Interviewer: The target is a STAS domain-containing protein from Amycolatopsis: MSRPTKGTAVVKANGEVDLGTAPRLWDMLSQRLHGSGTTVIVNLSELEFFGATGVRVLERAQLLAEDRHTLLFVFPGECRSARRMLDLCDREALHVL

The starting binder is this nanobody: ELQLVESGGGLVQAGGSLTVSCAASGDVSGIDIMGWSRQAPGKERELVAEISRDGSTRYADTVKGRFTISRDNAKNTLYLQMNSLKPEDTAMYYCAAQTSYGDTISFHWGQGTQVTVSG

Predicted complex (target, then binder):
Amino acid sequence: MSRPTKGTAVVKANGEVDLGTAPRLWDMLSQRLHGSGTTVIVNLSELEFFGATGVRVLERAQLLAEDRHTLLFVFPGECRSARRMLDLCDREALHVL
Amino acid sequence: ELQLVESGGGLVQAGGSLTVSCAASGDVSGIDIMGWSRQAPGKERELVAEISRDGSTRYADTVKGRFTISRDNAKNTLYLQMNSLKPEDTAMYYCAAQTSYGDTISFHWGQGTQVTVSG
Repeated sequence: MSRPTKGTAVVKANGEVDLGTAPRLWDMLSQRLHGSGTTVIVNLSELEFFGATGVRVLERAQLLAEDRHTLLFVFPGECRSARRMLDLCDREALHVL
Repeated sequence: ELQLVESGGGLVQAGGSLTVSCAASGDVSGIDIMGWSRQAPGKERELVAEISRDGSTRYADTVKGRFTISRDNAKNTLYLQMNSLKPEDTAMYYCAAQTSYGDTISFHWGQGTQVTVSG
């Protein structure tokens, strides 16, 4: 891993997160959540779309973060689909900014 | 290991209809979300439709009203009924599935089936 084991990493997603692209988001998150003591922020604010597959990725990433004692925060910004999807899921499972 | 095999692609005239199918086999118990994506020559792969285990669906705007996704959970088979086909629907159509086991998720893809719309 090329990054320090402490600090904050930002994972910024662009374009669309759907069944075709969610695997890349999962790879990016899981790589950063294997470190110790890291805080990860998922920036969804510039996405054109965020769907149910993205929510599943975030929910599983949250479980991984809890297992690794890392912190995961989700920043939807002005992306309407991300806001809508996060409002429909269990908000207590994710740390939405 | 989960395997996805598409079938039903072919050549069809504009305005026509076609159904493509995807048979899932192997370790199918973890399948949660299934869907279809497509890739036209020179274009990026795009989602066409997805369907959750409970039957909730989502469609790309470009196919809404013309395409219908469905799944038969007992047969582990996914379908895409395509009506009012247009030349721009020409693409390789890929079956996809997201599986969940414990705190692990996985993504699976078929080999694709070619749909060509002439006209």

Designer: Every structure and binding outcome here is computed, not measured.

Interviewer: Numbering each chain sequentially, the first trial is Gln98Glu in the binder's CDR3, where the glutamine rests against target Arg56. What happens?

Designer: Predicted binding is greatly reduced, and no reliable pose emerges. An acid near arginine looks attractive, but burying its charge may cost too much.

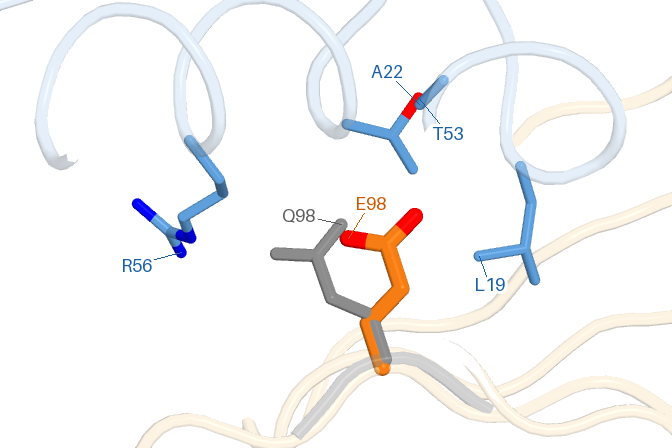
Gln98Glu overlaid on the baseline pose, with the old side chain gray, the new one orange and target Leu19, Ala22, Thr53 and Arg56 blue. The close-ups each come from a single predicted structure, whose polar contacts are dashed; the text goes by what most predictions agree on, which may be fewer bonds.

Interviewer: What about Gly35Trp in CDR1, where the glycine just grazes target Leu19?

Designer: It is predicted to be deleterious. The binder's placement becomes uncertain, probably because tryptophan has no room there.

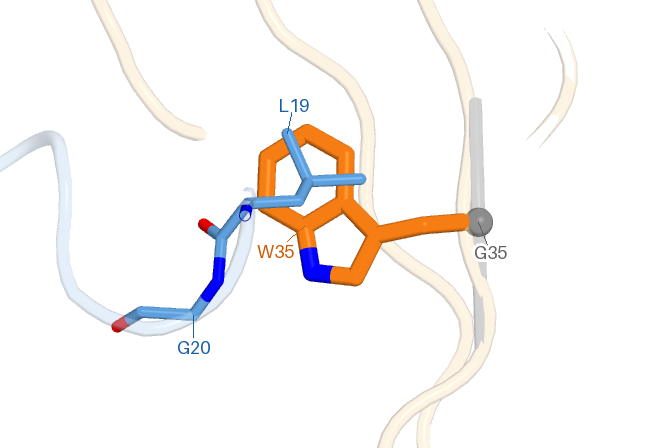
Gly35Trp overlaid on the baseline pose, near target Leu19 and Gly20.

Interviewer: In CDR2, Arg58 lies against target Phe49. How does Arg58Asn fare?

Designer: Predicted binding is reduced, without a dependable pose. Asparagine may be too short to reach the ring.

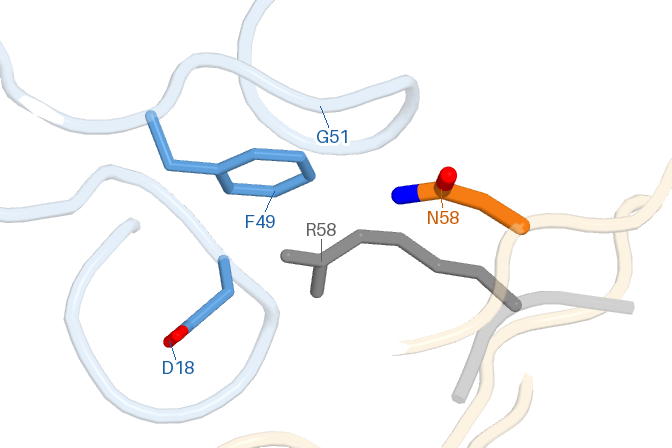
Arg58Asn with target Asp18, Phe49 and Gly51.

Interviewer: And Glu50Trp? This CDR2 glutamate lightly brushes target Asp18, Leu19, Ala52 and Thr53.

Designer: Predicted binding is sharply reduced, and no convincing complex forms. Light contact need not mean spare room, and the bulky ring probably crowds the target.

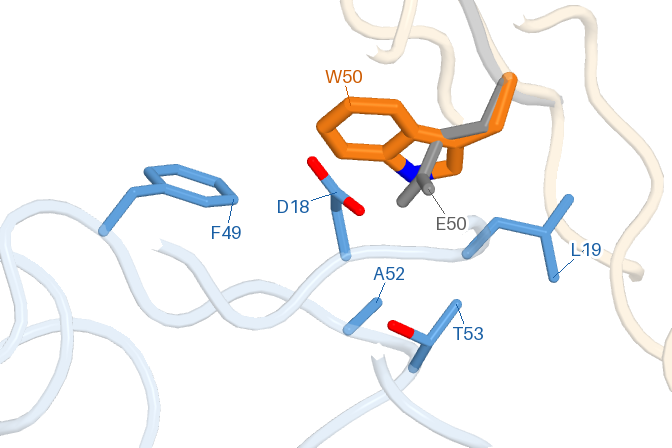
Glu50Trp overlaid on the baseline pose, near target Asp18, Leu19, Ala52 and Thr53.

Interviewer: Ser100Asp/Asp103Phe changes CDR3, where Ser100 skims target Arg60 and Asp103 sits near target Asp67. The result?

Designer: Predicted binding is improved, making this the baseline. Asp100 leans on target Arg60, while Phe103 covers target Leu63, Leu64 and Asp67. Trading charge repulsion for hydrophobic contact plausibly helps, though this trial cannot separate the substitutions.

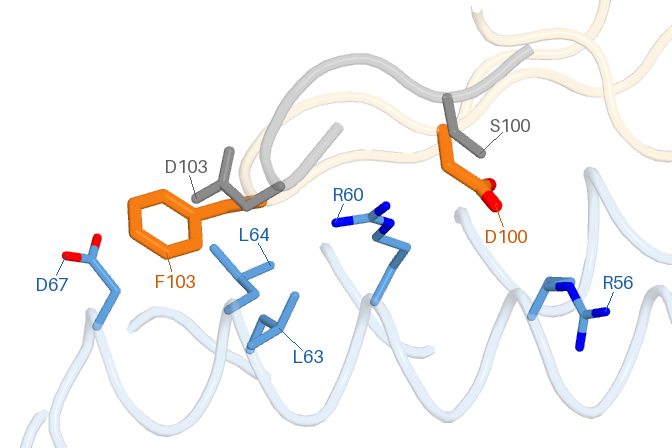
Ser100Asp/Asp103Phe with target Arg60, Leu63, Leu64 and Asp67.

Interviewer: Neighboring Thr104 has only glancing contact with target Trp26 and Arg60. What does Thr104Leu do?

Designer: It is predicted to be deleterious. Leucine finds no stable partner. Binder Gln98 gains contact with target Thr53, but Asp100 stops resting against target Arg60, and Phe103 leaves target Leu64 and Asp67, suggesting that the loop shifts.

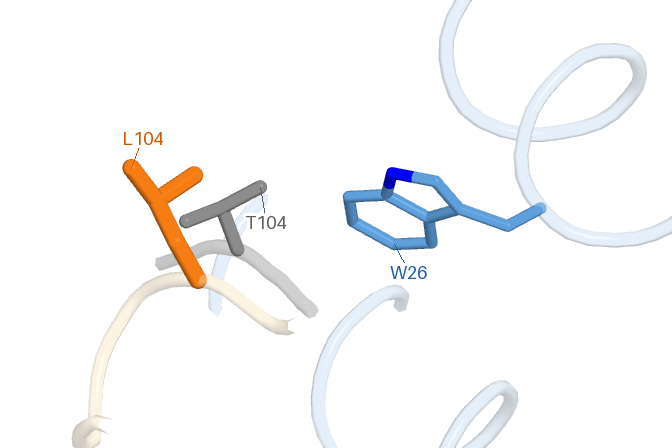
Thr104Leu with target Trp26.

Interviewer: How about Ile33Asp in CDR1? The isoleucine touches target Leu19, Ala52 and Thr53.

Designer: It is predicted to be beneficial and joins the baseline. Asp33 hydrogen-bonds to the backbone and side chain of target Thr53 and forms a salt bridge with target Arg56. Binder Asp32 now nestles against that arginine and Phe107 against that threonine, although Gln98 loses a hydrogen bond to the latter. This polar patch seems to suit a small acid.

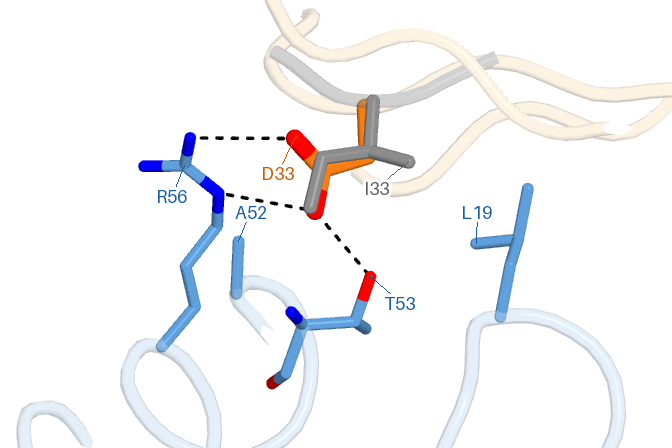
Ile33Asp with target Leu19, Ala52, Thr53 and Arg56.

Interviewer: On this baseline, binder Gln98 hardly reaches target Leu19 and Arg56. How does Gln98Glu fare here?

Designer: Predicted binding is again greatly reduced, with no trustworthy pose. The position appears to disfavor negative charge with or without the binder's Asp33.

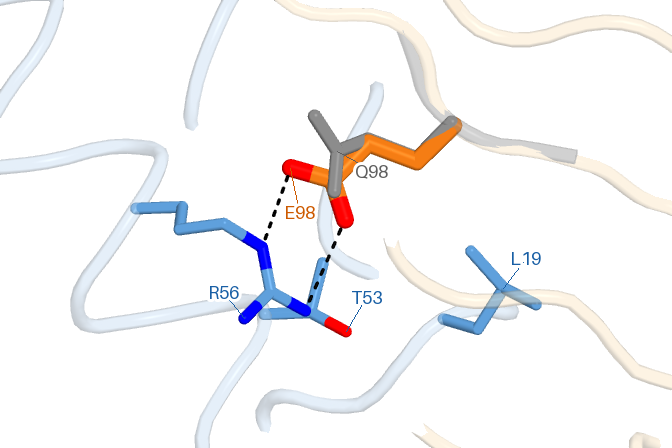
Gln98Glu with target Leu19, Thr53 and Arg56.

Interviewer: Binder Asp100 lies against target Arg60 in a salt bridge. What if Asp100Ser restores the serine?

Designer: Predicted binding is improved, and this becomes the baseline. Serine keeps the contact without the salt bridge, so the contacts don't explain the gain. It does point to Asp103Phe as the useful half of the earlier pair.

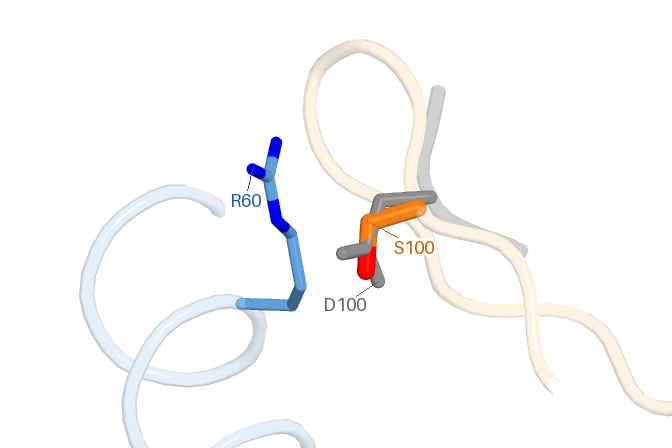
Asp100Ser with target Arg60.

Interviewer: Next is Asp32Tyr/Arg58His. Binder Asp32 touches target Arg56, while Arg58 now forms a salt bridge with target Asp18 besides touching Phe49.

Designer: The pair is predicted to be deleterious. Tyrosine still meets target Arg56 and histidine Phe49, but the bridge to Asp18 disappears, and binder Asp33 fits less closely against Arg56. Lost charge pairing may matter, though neither substitution can be blamed alone.

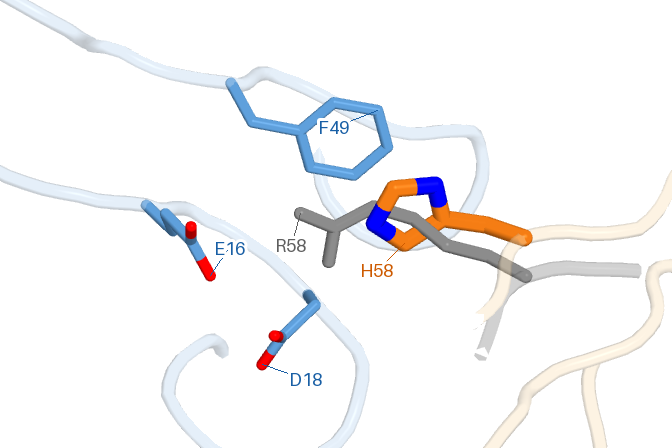
Arg58His with target Glu16, Asp18 and Phe49.

Interviewer: In CDR3, Ile105 sits among target Trp26, Arg56, Val57 and Arg60. What comes of Ile105Val?

Designer: Predicted binding is reduced. Valine keeps the other partners but misses target Arg56, and binder Asp33 also loses its close fit there. Isoleucine's extra carbon apparently helps fill the site.

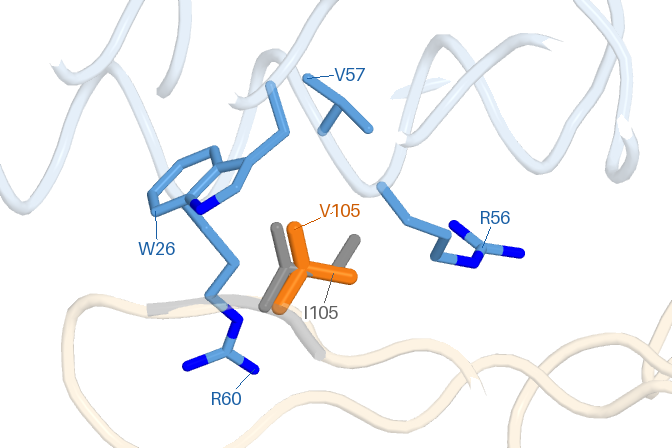
Ile105Val with target Trp26, Arg56, Val57 and Arg60.

Interviewer: And Arg58Leu, replacing the binder arginine that engages target Asp18 and Phe49?

Designer: That is predicted to be strongly deleterious, leaving the pose unresolved. Like asparagine and histidine, leucine lacks arginine's reach and dependable positive charge, and both may matter.

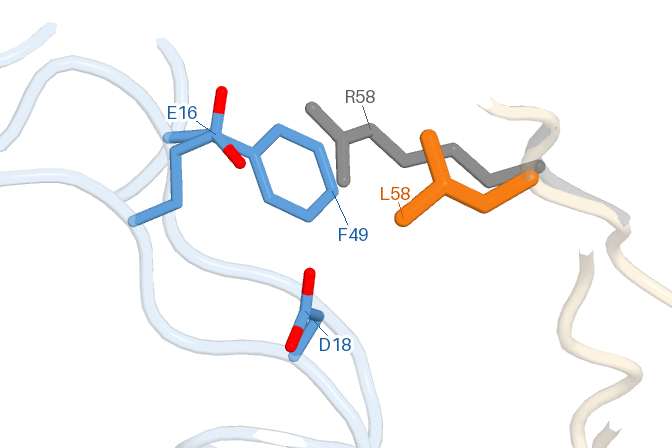
Arg58Leu overlaid on the baseline pose, near target Glu16, Asp18 and Phe49.

Interviewer: Binder Gly35 still only grazes target Leu19. What does Gly35Trp do on this baseline?

Designer: Predicted binding is greatly reduced, with no settled placement. Crowding again seems likely.

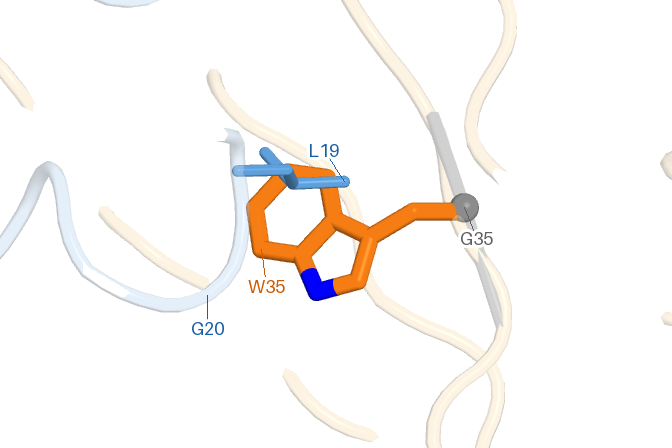
Gly35Trp overlaid on the baseline pose, beside target Leu19 and Gly20.

Interviewer: Phe103Gly removes the binder ring lying on target Leu63, Leu64 and Asp67. What follows?

Designer: It is predicted to be highly deleterious. Gly103 makes a backbone hydrogen bond to target Arg60, but binder Gly102 loses its own, Ser100 parts from that arginine, and Gln98 leaves target Arg56. The ring probably anchors the loop, which glycine may also loosen.

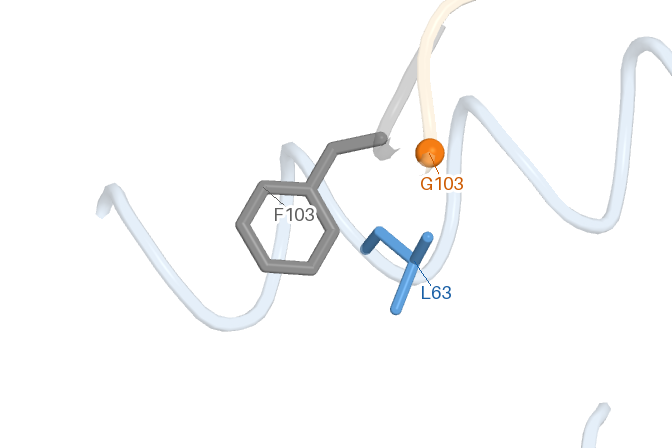
Phe103Gly near target Leu63, with the baseline binder overlaid on the variant's pose.

Interviewer: What about Asp32Ile, where the binder's aspartate rests against target Arg56?

Designer: Predicted binding is sharply reduced. Isoleucine still touches the arginine, so contacts alone don't explain it. Like tyrosine earlier, it removes a negative charge that may attract Arg56.

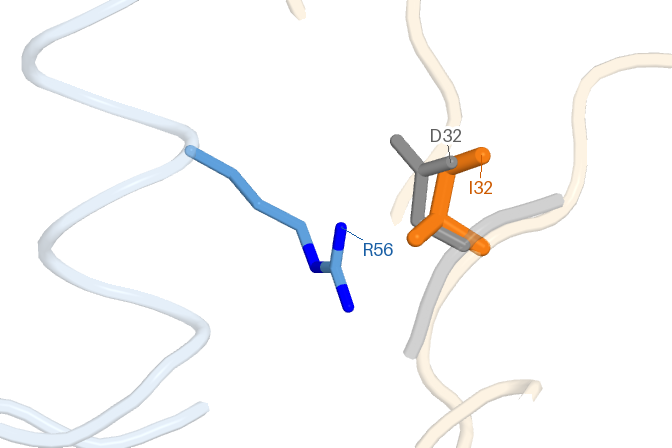
Asp32Ile with target Arg56.

Interviewer: And Asp33Thr? Binder Asp33 hydrogen-bonds to target Thr53 and pairs with Arg56.

Designer: It is predicted to be strongly deleterious, and no credible pose remains. Threonine can hydrogen-bond but, like the original isoleucine, is uncharged, which suggests that the carboxylate matters.

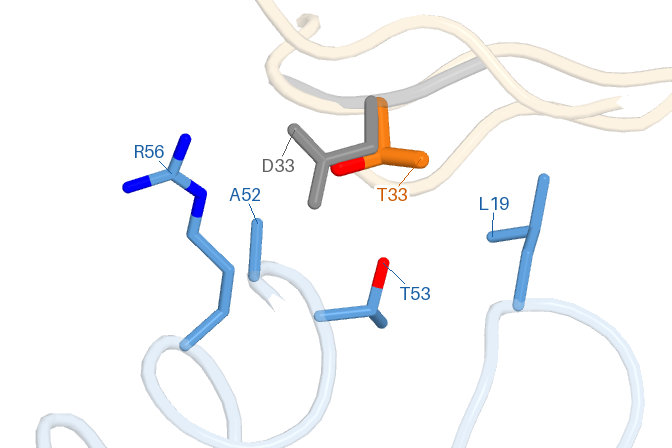
Asp33Thr overlaid on the baseline pose, near target Leu19, Ala52, Thr53 and Arg56.

Interviewer: Which design ranks best overall?

Designer: The one carrying Ile33Asp/Asp103Phe, with a confidently modelled interface and greatly improved predicted binding over the start: ELQLVESGGGLVQAGGSLTVSCAASGDVSGIDDMGWSRQAPGKERELVAEISRDGSTRYADTVKGRFTISRDNAKNTLYLQMNSLKPEDTAMYYCAAQTSYGFTISFHWGQGTQVTVSG

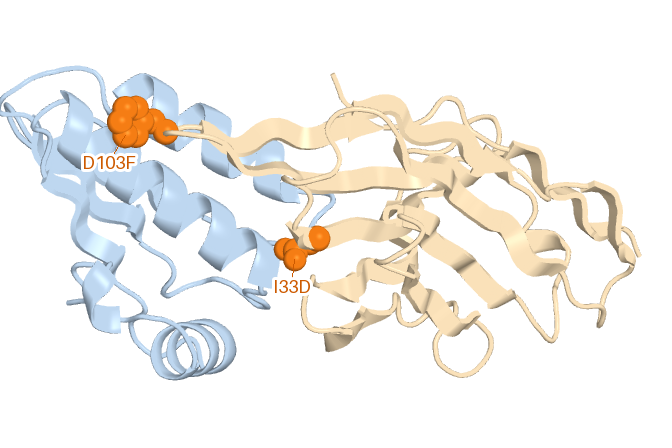
The whole final complex, with the target pale blue, the binder pale orange and the Ile33Asp/Asp103Phe side chains as orange spheres.

Interviewer: So what does this target want from a binder?

Designer: The predictions favor aspartates at binder positions 32 and 33 beside target Arg56, with Asp33 also hydrogen-bonding to target Thr53. Along the target's helices, they favor sizeable hydrophobic side chains from CDR3: Phe103 on target Leu63 and Leu64, and Ile105 by target Trp26 and Val57. Binder Phe107, never varied, covers target Leu19, Ala22 and Pro23.

Facing the target's loops, they favor the long, positive Arg58 against target Asp18 and Phe49, and Glu50, which hydrogen-bonds to the backbone of target Leu19 in the final model. Binder position 100 does better with serine than with aspartate, despite the salt bridge on offer.

In the binder, the predictions argue against tryptophan at 35 or 50, glutamate at 98, leucine at 104, smaller side chains at 103 or 105, and removing the charges at 32, 33 or 58.